# An antibody Fv against a staphylococcal cyclophilin-like protein

The surface covered by this Fv combines strands and loops of a cyclophilin-like domain-containing protein from Staphylococcus. The strands present mainly leucine and tyrosine side chains, while the loops add histidine, arginine, serine, proline and another tyrosine. All structures and outcomes here come from computation, with nothing measured at the bench.

Target sequence: MTHISLTIQDKTYDATLYDNPTTHQLSTLLPLTITMNELHGNEKYHTLDTTLPTNAEAVRTIKTGDFMLYGDNTLVLFYQDFSTPYTYTKLGKLNDTTDLENLLGHGNVTITISKAE

Starting Fv: VH: EVQLQESGPSLVKPSQTLSLTCSVTGDSNRLLDLSWIRKFPGNKLEYMGYIDPFGQIHYHPSLKSRISITRDTSKNQYYLQLNSVTTEDTATYYCASLEEYVWGAGTTVTVSS VL: DIVLTQSPATLSVTPGDSVSLSCRASQSIYDMLHWYQQKSHESPRLLIKYASESLSGIPSRFSGSGSGTDFTLSINSVETEDFGMYFCQQLDIKPFTFGGGTKLEIK

Co-folded model of the target and the binder:
Amino acid sequence: MTHISLTIQDKTYDATLYDNPTTHQLSTLLPLTITMNELHGNEKYHTLDTTLPTNAEAVRTIKTGDFMLYGDNTLVLFYQDFSTPYTYTKLGKLNDTTDLENLLGHGNVTITISKAE
Amino acid sequence: EVQLQESGPSLVKPSQTLSLTCSVTGDSNRLLDLSWIRKFPGNKLEYMGYIDPFGQIHYHPSLKSRISITRDTSKNQYYLQLNSVTTEDTATYYCASLEEYVWGAGTTVTVSS
Amino acid sequence: DIVLTQSPATLSVTPGDSVSLSCRASQSIYDMLHWYQQKSHESPRLLIKYASESLSGIPSRFSGSGSGTDFTLSINSVETEDFGMYFCQQLDIKPFTFGGGTKLEIK
């Protein structure tokens, strides 16, 4: 429903946020410039200073570009397809993931999250 | 490559607390999803619980009142405590990472008076 | 808790035989099932992840199939090192329960 932008270096990815209490609260924090840390070669994460509402569910399959909340304060951006037994609150997804893995790299990365115009 | 090794006592008396350590080597500075699993005599496996990379914990409901799983990220160690043990807690205890697909070698704990 | 029922409890075979081991879940777990081998005095070894996905270092004679409630581990041409216990584990709903196991034995 709501569109946001994730800017990584010079490239801006268009993303769609689902409509739920979590994303409503997250939107009040934008714009965010955050450093996201690497985890397990398939995702980047950032732990917020505040908490968000949660509705954790089994997602079973992760797709590249999925954007989720782990626990009540950790934003996660996935850049690989894989299966997982863990639960997440869904936030949204990148609409086009072209070159995402290459751009994110294998280390920490700075991402700016903002409302789309 | 991540490697896991359990350590702790091999004999514990009934009513005492069983305390085990899982040490992680190989791929330092990784936070793991770390599960504790035990195998009873008779080859029955029980999933006891886990701690995720972000520190959130899930316990098997049957153990919830007496189990504790913790970690020390500076030492790359994970801990299991099981309170008020009985002879029915005699088992081989494993730590495992489901995301790394690795298990420790296991440690056998006998609960006997 | 999700109950996993493995059958048969014991399977006696000659090396070179091809066999299938069954794991049935009490409700749908999609493809969220792992297969493990455990030999005497060893830790469990993951053979197949998520019902059918292969792993590096596992002989190709091991394969998995199924989804929903019925799952099968197949071993093409059993070798002498394959004898031992086989367990399934579901990873859909906590706690991530195990099946009761199938013992694969010689003869």
């Amino acid at each position: 429903m709501t569109h946001i932008s994730l800017t990584i270096q010079d490239k801006t990815y268009d993303a769609t946020l689902y409509d739920n209490p979590t994303t409503h609260q997250l939107s009040t924090l934008l714009p965010l410039t955050i450093t996201m840390n690497e985890l397990h070669g398939n995702e980047k994460y950032h732990t917020l200073d505040t908490t968000l509402p949660t509705n954790a569910e089994a997602v079973r399959t992760i797709k590249t570009g999925d954007f989720m909340l782990y626990g009540d304060n950790t934003l996660v951006l996935f850049y690989q397809d894989f299966s997982t037994p863990y639960t997440y609150t869904k936030l949204g997804k990148l609409n086009d993931t072209t070159d995402l893995e290459n751009l994110l790299g294998h280390g920490n990365v700075t991402i700016t999250i903002s409302k789309a115009e | 490559e991540v490697q896991l090794q359990e350590s702790g006592p091999s004999l514990v008396k009934p009513s005492q607390t069983l305390s085990l350590t899982c040490s992680v080597t190989g791929d330092s500075n990784r936070l793991l999803d770390l599960s504790w699993i035990r195998k009873f005599p008779g080859n029955k496996l029980e999933y006891m619980g886990y701690i995720d990379p972000f520190g959130q914990i899930h316990y098997h409901p049957s153990l919830k009142s007496r189990i504790s799983i913790t970690r020390d990220t500076s030492k790359n160690q994970y801990y299991l405590q099981l309170n008020s043990v009985t002879t029915e807690d005699t088992a081989t205890y494993y730590c495992a990472s489901l995301e790394e697909y690795v298990w420790g070698a296991g440690t056998t704990v006998t609960v006997s008076s | 808790d999700i109950v996993l029922t493995q059958s048969p409890a014991t399977l006696s075979v000659t090396p070179g035989d091809s066999v299938s081991l069954s794991c049935r879940a009490s409700q749908s777990i999609y493809d969220m099932l792992h297969w493990y081998q455990q030999k005497s005095h060893e830790s469990p070894r993951l053979l197949i992840k998520y019902a059918s996905e292969s792993l590096s270092g596992i002989p190709s004679r091991f394969s998995g199939s199924g989804s929903g409630t019925d799952f099968t581990l197949s071993i093409n041409s059993v070798e002498t090192e394959d004898f031992g216990m086989y367990f399934c584990q579901q990873l859909d709903i906590k706690p991530f329960t195990f099946g009761g196991g199938t013992k694969l034995e010689i003869k």

Numbering runs sequentially along each chain. Each candidate is built from and compared with the reference, the best design so far. The first reference is the starting Fv, which the model cannot place reliably on the target.

## Candidate 1: VH E99M and VL Y30K

VH Glu99 in CDR-H3 becomes nonpolar and VL Tyr30 in CDR-L1 becomes positive; neither has assignable contacts beforehand. The candidate is inferior by the score. Its placement is still uncertain, so contacts offer no explanation.

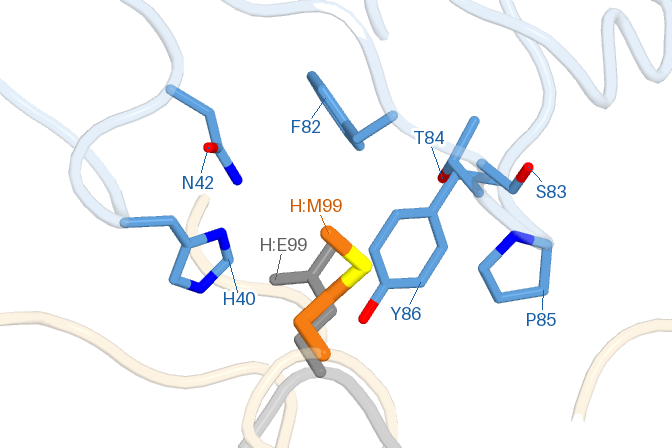
VH E99M near target His40, Pro85 and Tyr86, with the old side chain gray, the new one orange and target residues blue. Only one of the repeated predictions is pictured each time, with dashes for its possible hydrogen bonds; some don't hold up in repeat predictions, and the text doesn't count them.

## Candidate 2: VH Y50L

Leucine replaces the aromatic VH Tyr50 in CDR-H2, whose partners are likewise unknown. This Fv is predicted to bind worse. It also lacks a dependable orientation, leaving the cause open.

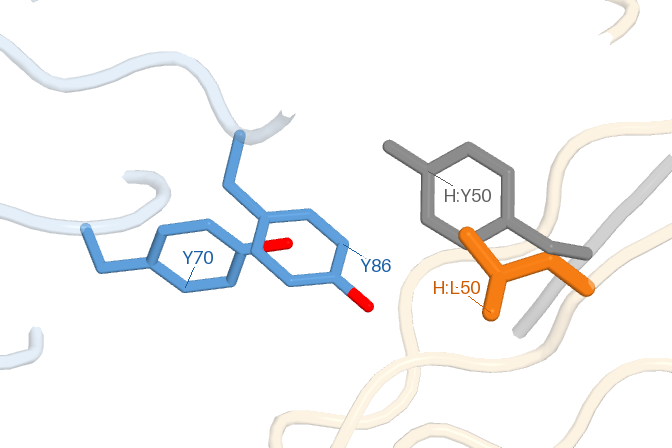
VH Y50L with target Tyr70 and Tyr86.

## Candidate 3: VH R30E

This mutation reverses the charge of VH Arg30 in CDR-H1, which has no defined contacts. It is predicted to stabilize the complex and becomes the reference. The Fv now settles into a definable position, with VH Glu30 grazing target His40. Glutamate may suit the histidine's surroundings better than arginine, though so light a contact explains little.

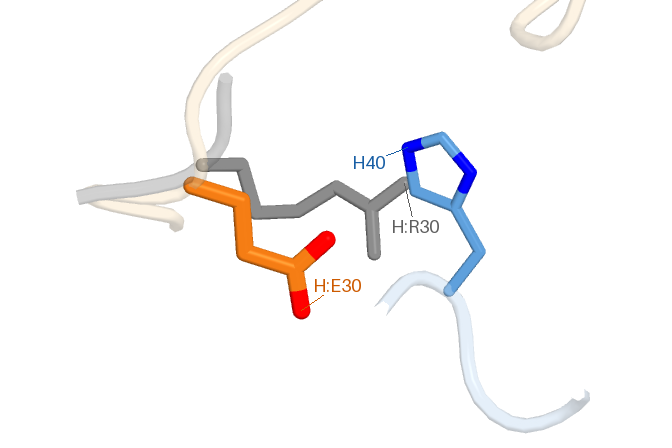
VH R30E with target His40.

## Candidate 4: VH L98I and E99N

In CDR-H3, VH Leu98 makes no consistent contact, while VH Glu99 hydrogen-bonds to target His40 and rests against both His40 and Tyr86. The double mutant is a better predicted binder and is carried forward. VH Ile98 brushes target Pro85 and Tyr86, and VH Asn99 hydrogen-bonds to both His40 and Tyr86. An amide that can donate and accept hydrogen bonds plausibly suits these two rings, but either mutation could account for the gain.

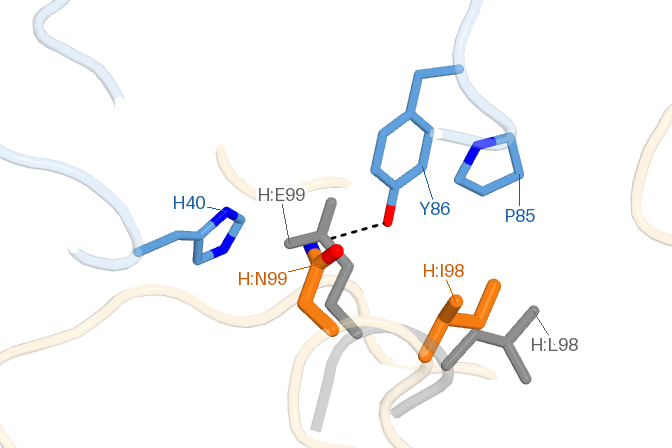
VH L98I and E99N with target His40, Pro85 and Tyr86.

## Candidate 5: VL D92E

VL Asp92 in CDR-L3 forms a salt bridge with target Arg60, and the mutation lengthens it by one methylene. The result is inferior by the score. Glutamate keeps the bridge, so the contacts do not explain the decline; the shorter acid may simply fit the spacing better.

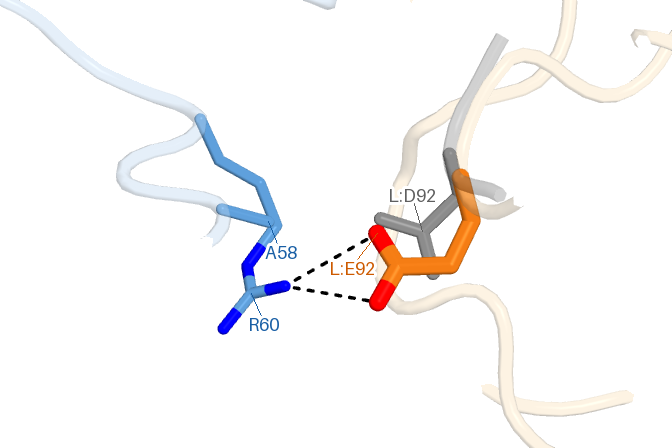
VL D92E with target Ala58 and Arg60.

## Candidate 6: VH F54Y and VL M32V

VH Phe54 in CDR-H2 nestles among target Leu39, Tyr45, Tyr70 and Thr74, and VL Met32 in CDR-L1 lies against target Arg60 and Pro85. Predicted binding is far worse, and the Fv loses its defined placement. The added hydroxyl may crowd a largely hydrophobic site, or valine may lack methionine's reach; the pairing hides which matters.

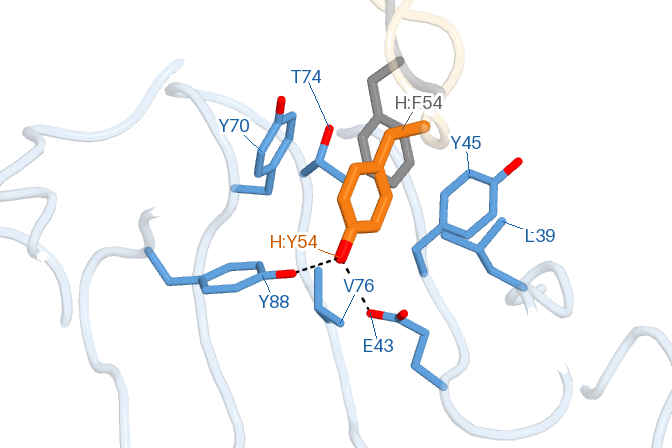
VH F54Y with target residues including Leu39, Tyr45, Tyr70 and Thr74.

## Candidate 7: VH P53A

Alanine replaces VH Pro53, a CDR-H2 residue in contact with target Leu39. The candidate is superior by the score and takes over as the reference. Alanine keeps the contact, and VH Asp33 gains a hydrogen bond to target His40. Removing proline's backbone constraint may let the loops settle more comfortably.

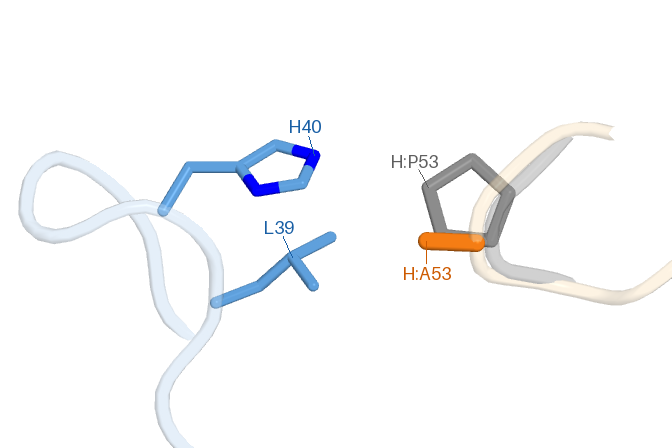
VH P53A with target Leu39 and His40.

## Candidate 8: VH S28P

VH Ser28 in CDR-H1, with no lasting target contact, becomes proline. Predicted binding is essentially unchanged, and the reference stays. Proline also makes no regular contact, which probably explains the tolerance.

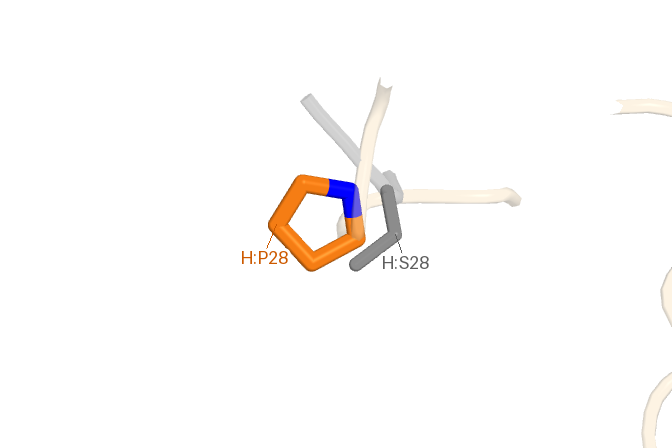
VH S28P, with no target residue close enough to draw.

## Candidate 9: VH I98F

An aromatic ring replaces VH Ile98, which lightly contacts target Pro85 and Tyr86. This mutation is predicted to destabilize the complex. Phenylalanine holds neither contact, and the hydrogen bond from VH Asp33 to target His40 disappears. The ring may be too bulky here, disturbing its neighbors.

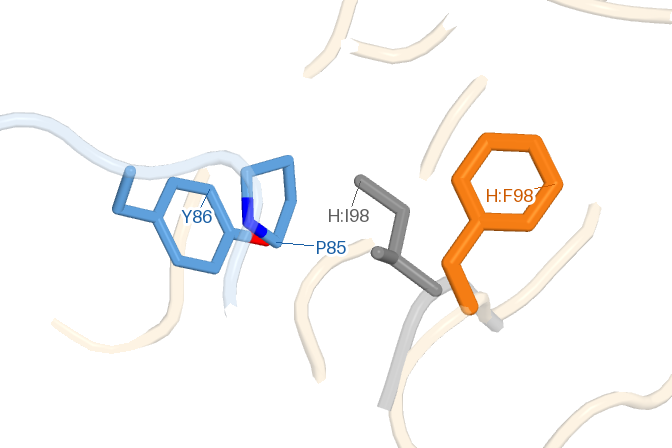
VH I98F with target Pro85 and Tyr86.

## Candidate 10: VL Y50F

VL Tyr50 in CDR-L2 leans on target Ser83 and hydrogen-bonds to its backbone; the mutation removes the tyrosine's hydroxyl. The candidate is a poorer predicted binder. The ring still meets Ser83, but the backbone bond is gone, as is the bond between VH Asp33 and target His40. The hydroxyl probably helps fasten this edge of the interface.

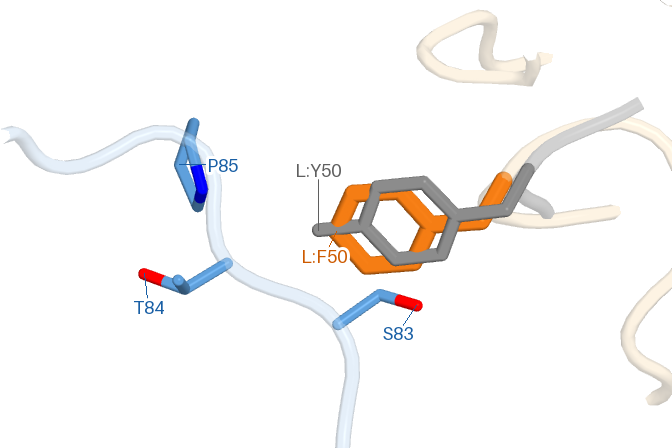
VL Y50F with target Ser83, Thr84 and Pro85.

## Candidate 11: VH N99L and VL M32D

VH Asn99 sits against target His40 and hydrogen-bonds to it, while VL Met32 contacts target Arg60 and Pro85. By the score, the pair is far inferior. No reliable binding mode remains. Leucine cannot make side-chain hydrogen bonds, and aspartate puts charge where a nonpolar chain met proline, so either could be responsible.

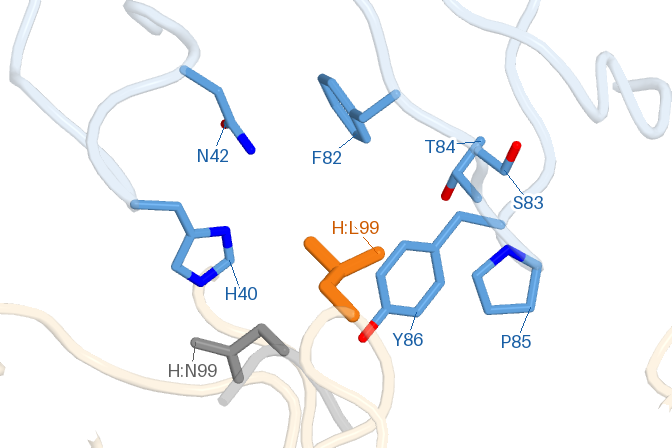
VH N99L with target residues including His40, Pro85 and Tyr86.

## Candidate 12: VL L91S

A small polar residue replaces VL Leu91, which lies against target Pro85 from CDR-L3. The complex is predicted to be strongly destabilized. Serine only skims the proline, suggesting that hydrophobic cover of this ring matters greatly.

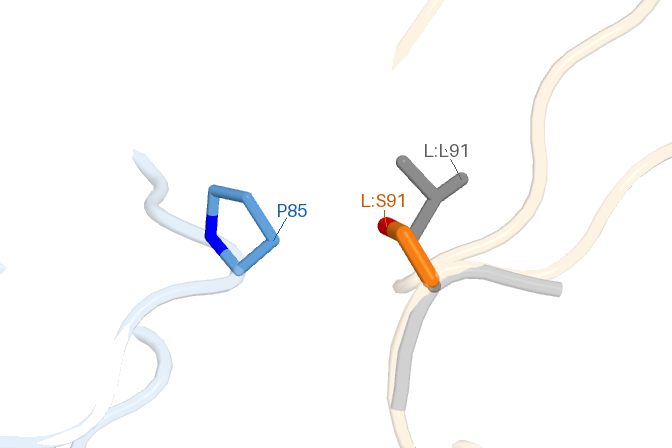
VL L91S with target Pro85.

## Candidate 13: VL F96W

VL Phe96, also in CDR-L3 and touching target Pro85, becomes tryptophan. This candidate is predicted to bind better and is the new reference. The partner is still Pro85. Proline stacks well on aromatic faces, and the broader indole probably covers it more fully.

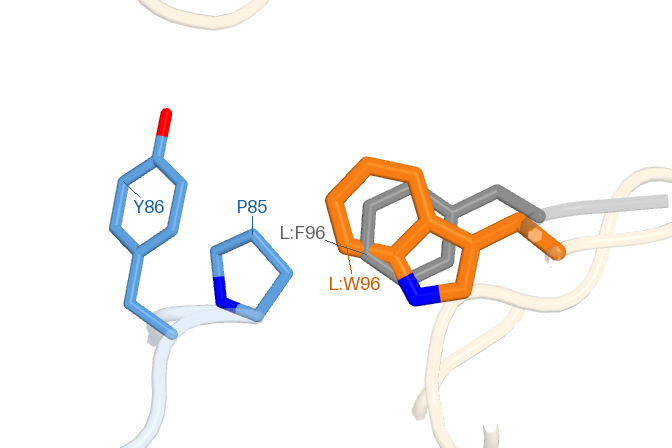
VL F96W with target Pro85 and Tyr86.

## Candidate 14: VH D52G

VH Asp52 in CDR-H2 touches and hydrogen-bonds to target Tyr70; glycine removes its side chain. The outcome is a much poorer predicted binder. The model can no longer position the Fv with certainty, possibly because a polar anchor is lost and the loop is more flexible.

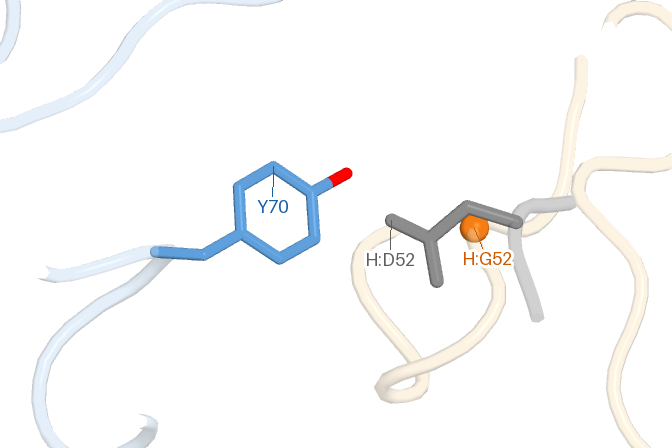
VH D52G with target Tyr70.

## Candidate 15: VL L55M

Methionine replaces VL Leu55, a CDR-L2 residue without a persistent target partner. The two designs are about level by the score, and the reference is kept. Methionine finds no partner either, consistent with a position outside the interface.

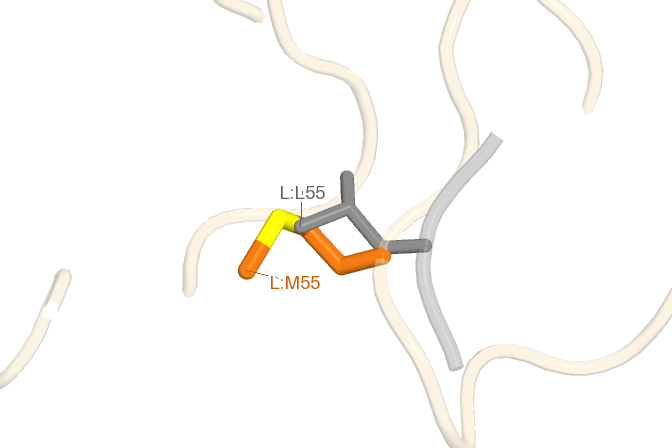
VL L55M, with no target residue near enough to show.

## Candidate 16: VL I93E

VL Ile93 in CDR-L3 does not regularly contact the target, and the mutation makes it acidic. Predicted binding hardly moves, so the mutation is not retained. Glutamate also stays unengaged, even though its neighbor VL Asp92 reaches target Arg60.

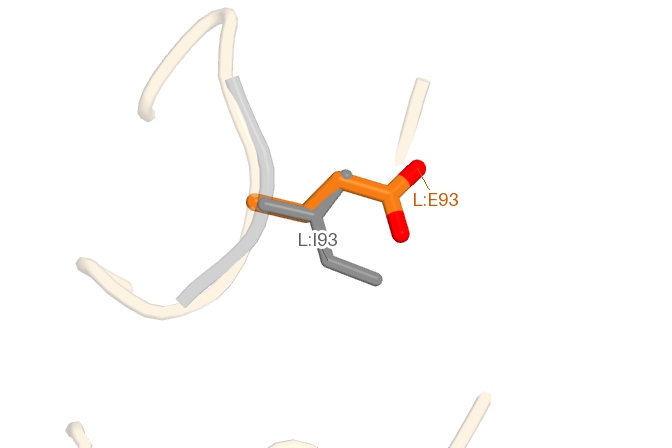
VL I93E, with no target residue within drawing range.

## Candidate 17: VH D33A and VL D31S

VH Asp33 in CDR-H1 hydrogen-bonds to target His40 and Tyr86 and rests on the latter, while VL Asp31 in CDR-L1 has no stable contact. Together the mutations are predicted to stabilize the complex, and both are kept. VH Ala33 only grazes Tyr86 and VL Ser31 remains unengaged, but VH Asn99 now hydrogen-bonds to Tyr86 and lies against it.

Asparagine may take over the aspartate's role without the cost of burying a charge, though neither mutation is tested alone. The result also cautions against blaming candidates 9 and 10 on the lost VH Asp33 bond.

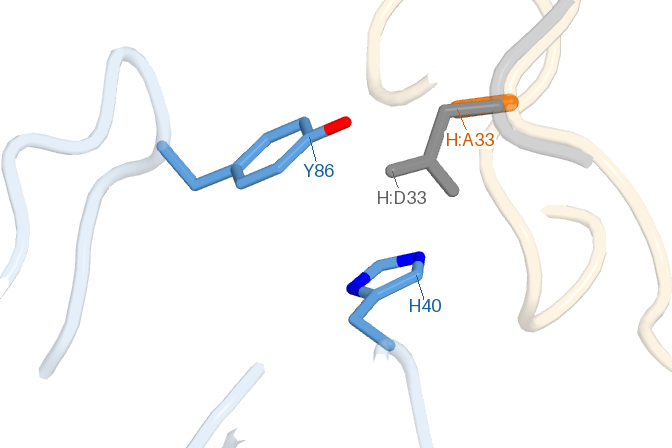
VH D33A with target His40 and Tyr86.

## The final design

Candidate 17 is the overall best, a far better predicted binder than the start, with a confidently modelled interface. It carries VH R30E, D33A, P53A, L98I and E99N, plus VL D31S and F96W.

Final Fv: VH: EVQLQESGPSLVKPSQTLSLTCSVTGDSNELLALSWIRKFPGNKLEYMGYIDAFGQIHYHPSLKSRISITRDTSKNQYYLQLNSVTTEDTATYYCASINEYVWGAGTTVTVSS VL: DIVLTQSPATLSVTPGDSVSLSCRASQSIYSMLHWYQQKSHESPRLLIKYASESLSGIPSRFSGSGSGTDFTLSINSVETEDFGMYFCQQLDIKPWTFGGGTKLEIK

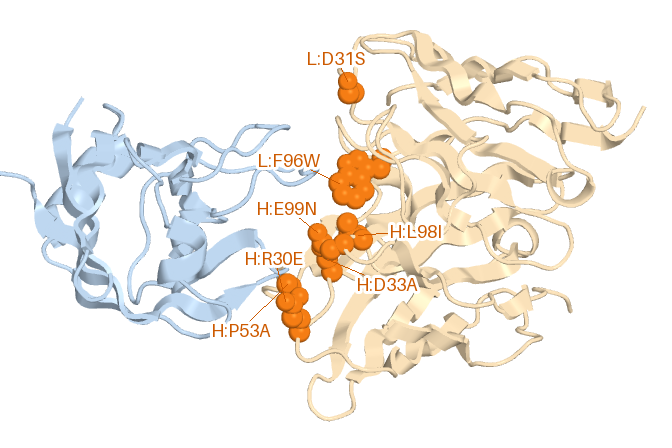
The final complex, with the target pale blue, the binder pale orange and side chains that differ from the start as orange spheres.

## What the predictions favor on this target

Around target Pro85, the predictions favor substantial nonpolar side chains: leucine at VL 91 and tryptophan at VL 96. VL Met32 spans Pro85 and Arg60, although its replacements are tested only in pairs.

On the strands, VH Phe54 covers target Leu39, Tyr45, Tyr70 and Thr74, with its individual contribution also unresolved. Beside it, alanine is preferred to proline at VH 53, and VH Asp52 supplies a hydrogen bond to Tyr70.

At target His40 and Tyr86, the preferred combination is a neutral hydrogen-bonding amide at VH 99, a small residue at VH 33, isoleucine at VH 98 and tyrosine at VH 50. VH Glu30 bonds to the His40 backbone and is favored over arginine, despite sitting near the like-charged target Glu38.

Target Arg60 pairs best with the short acid VL Asp92 and also contacts VL Tyr30. Target Ser83 takes hydrogen bonds from VL Tyr50 and Glu53.

The predictions argue against shrinking VL Leu91 to serine, removing the VH Asp52 side chain or the VL Tyr50 hydroxyl, lengthening VL Asp92, and placing phenylalanine at VH 98. The mutations tried at VH 28, VL 55 and VL 93, away from direct contact, make little predicted difference.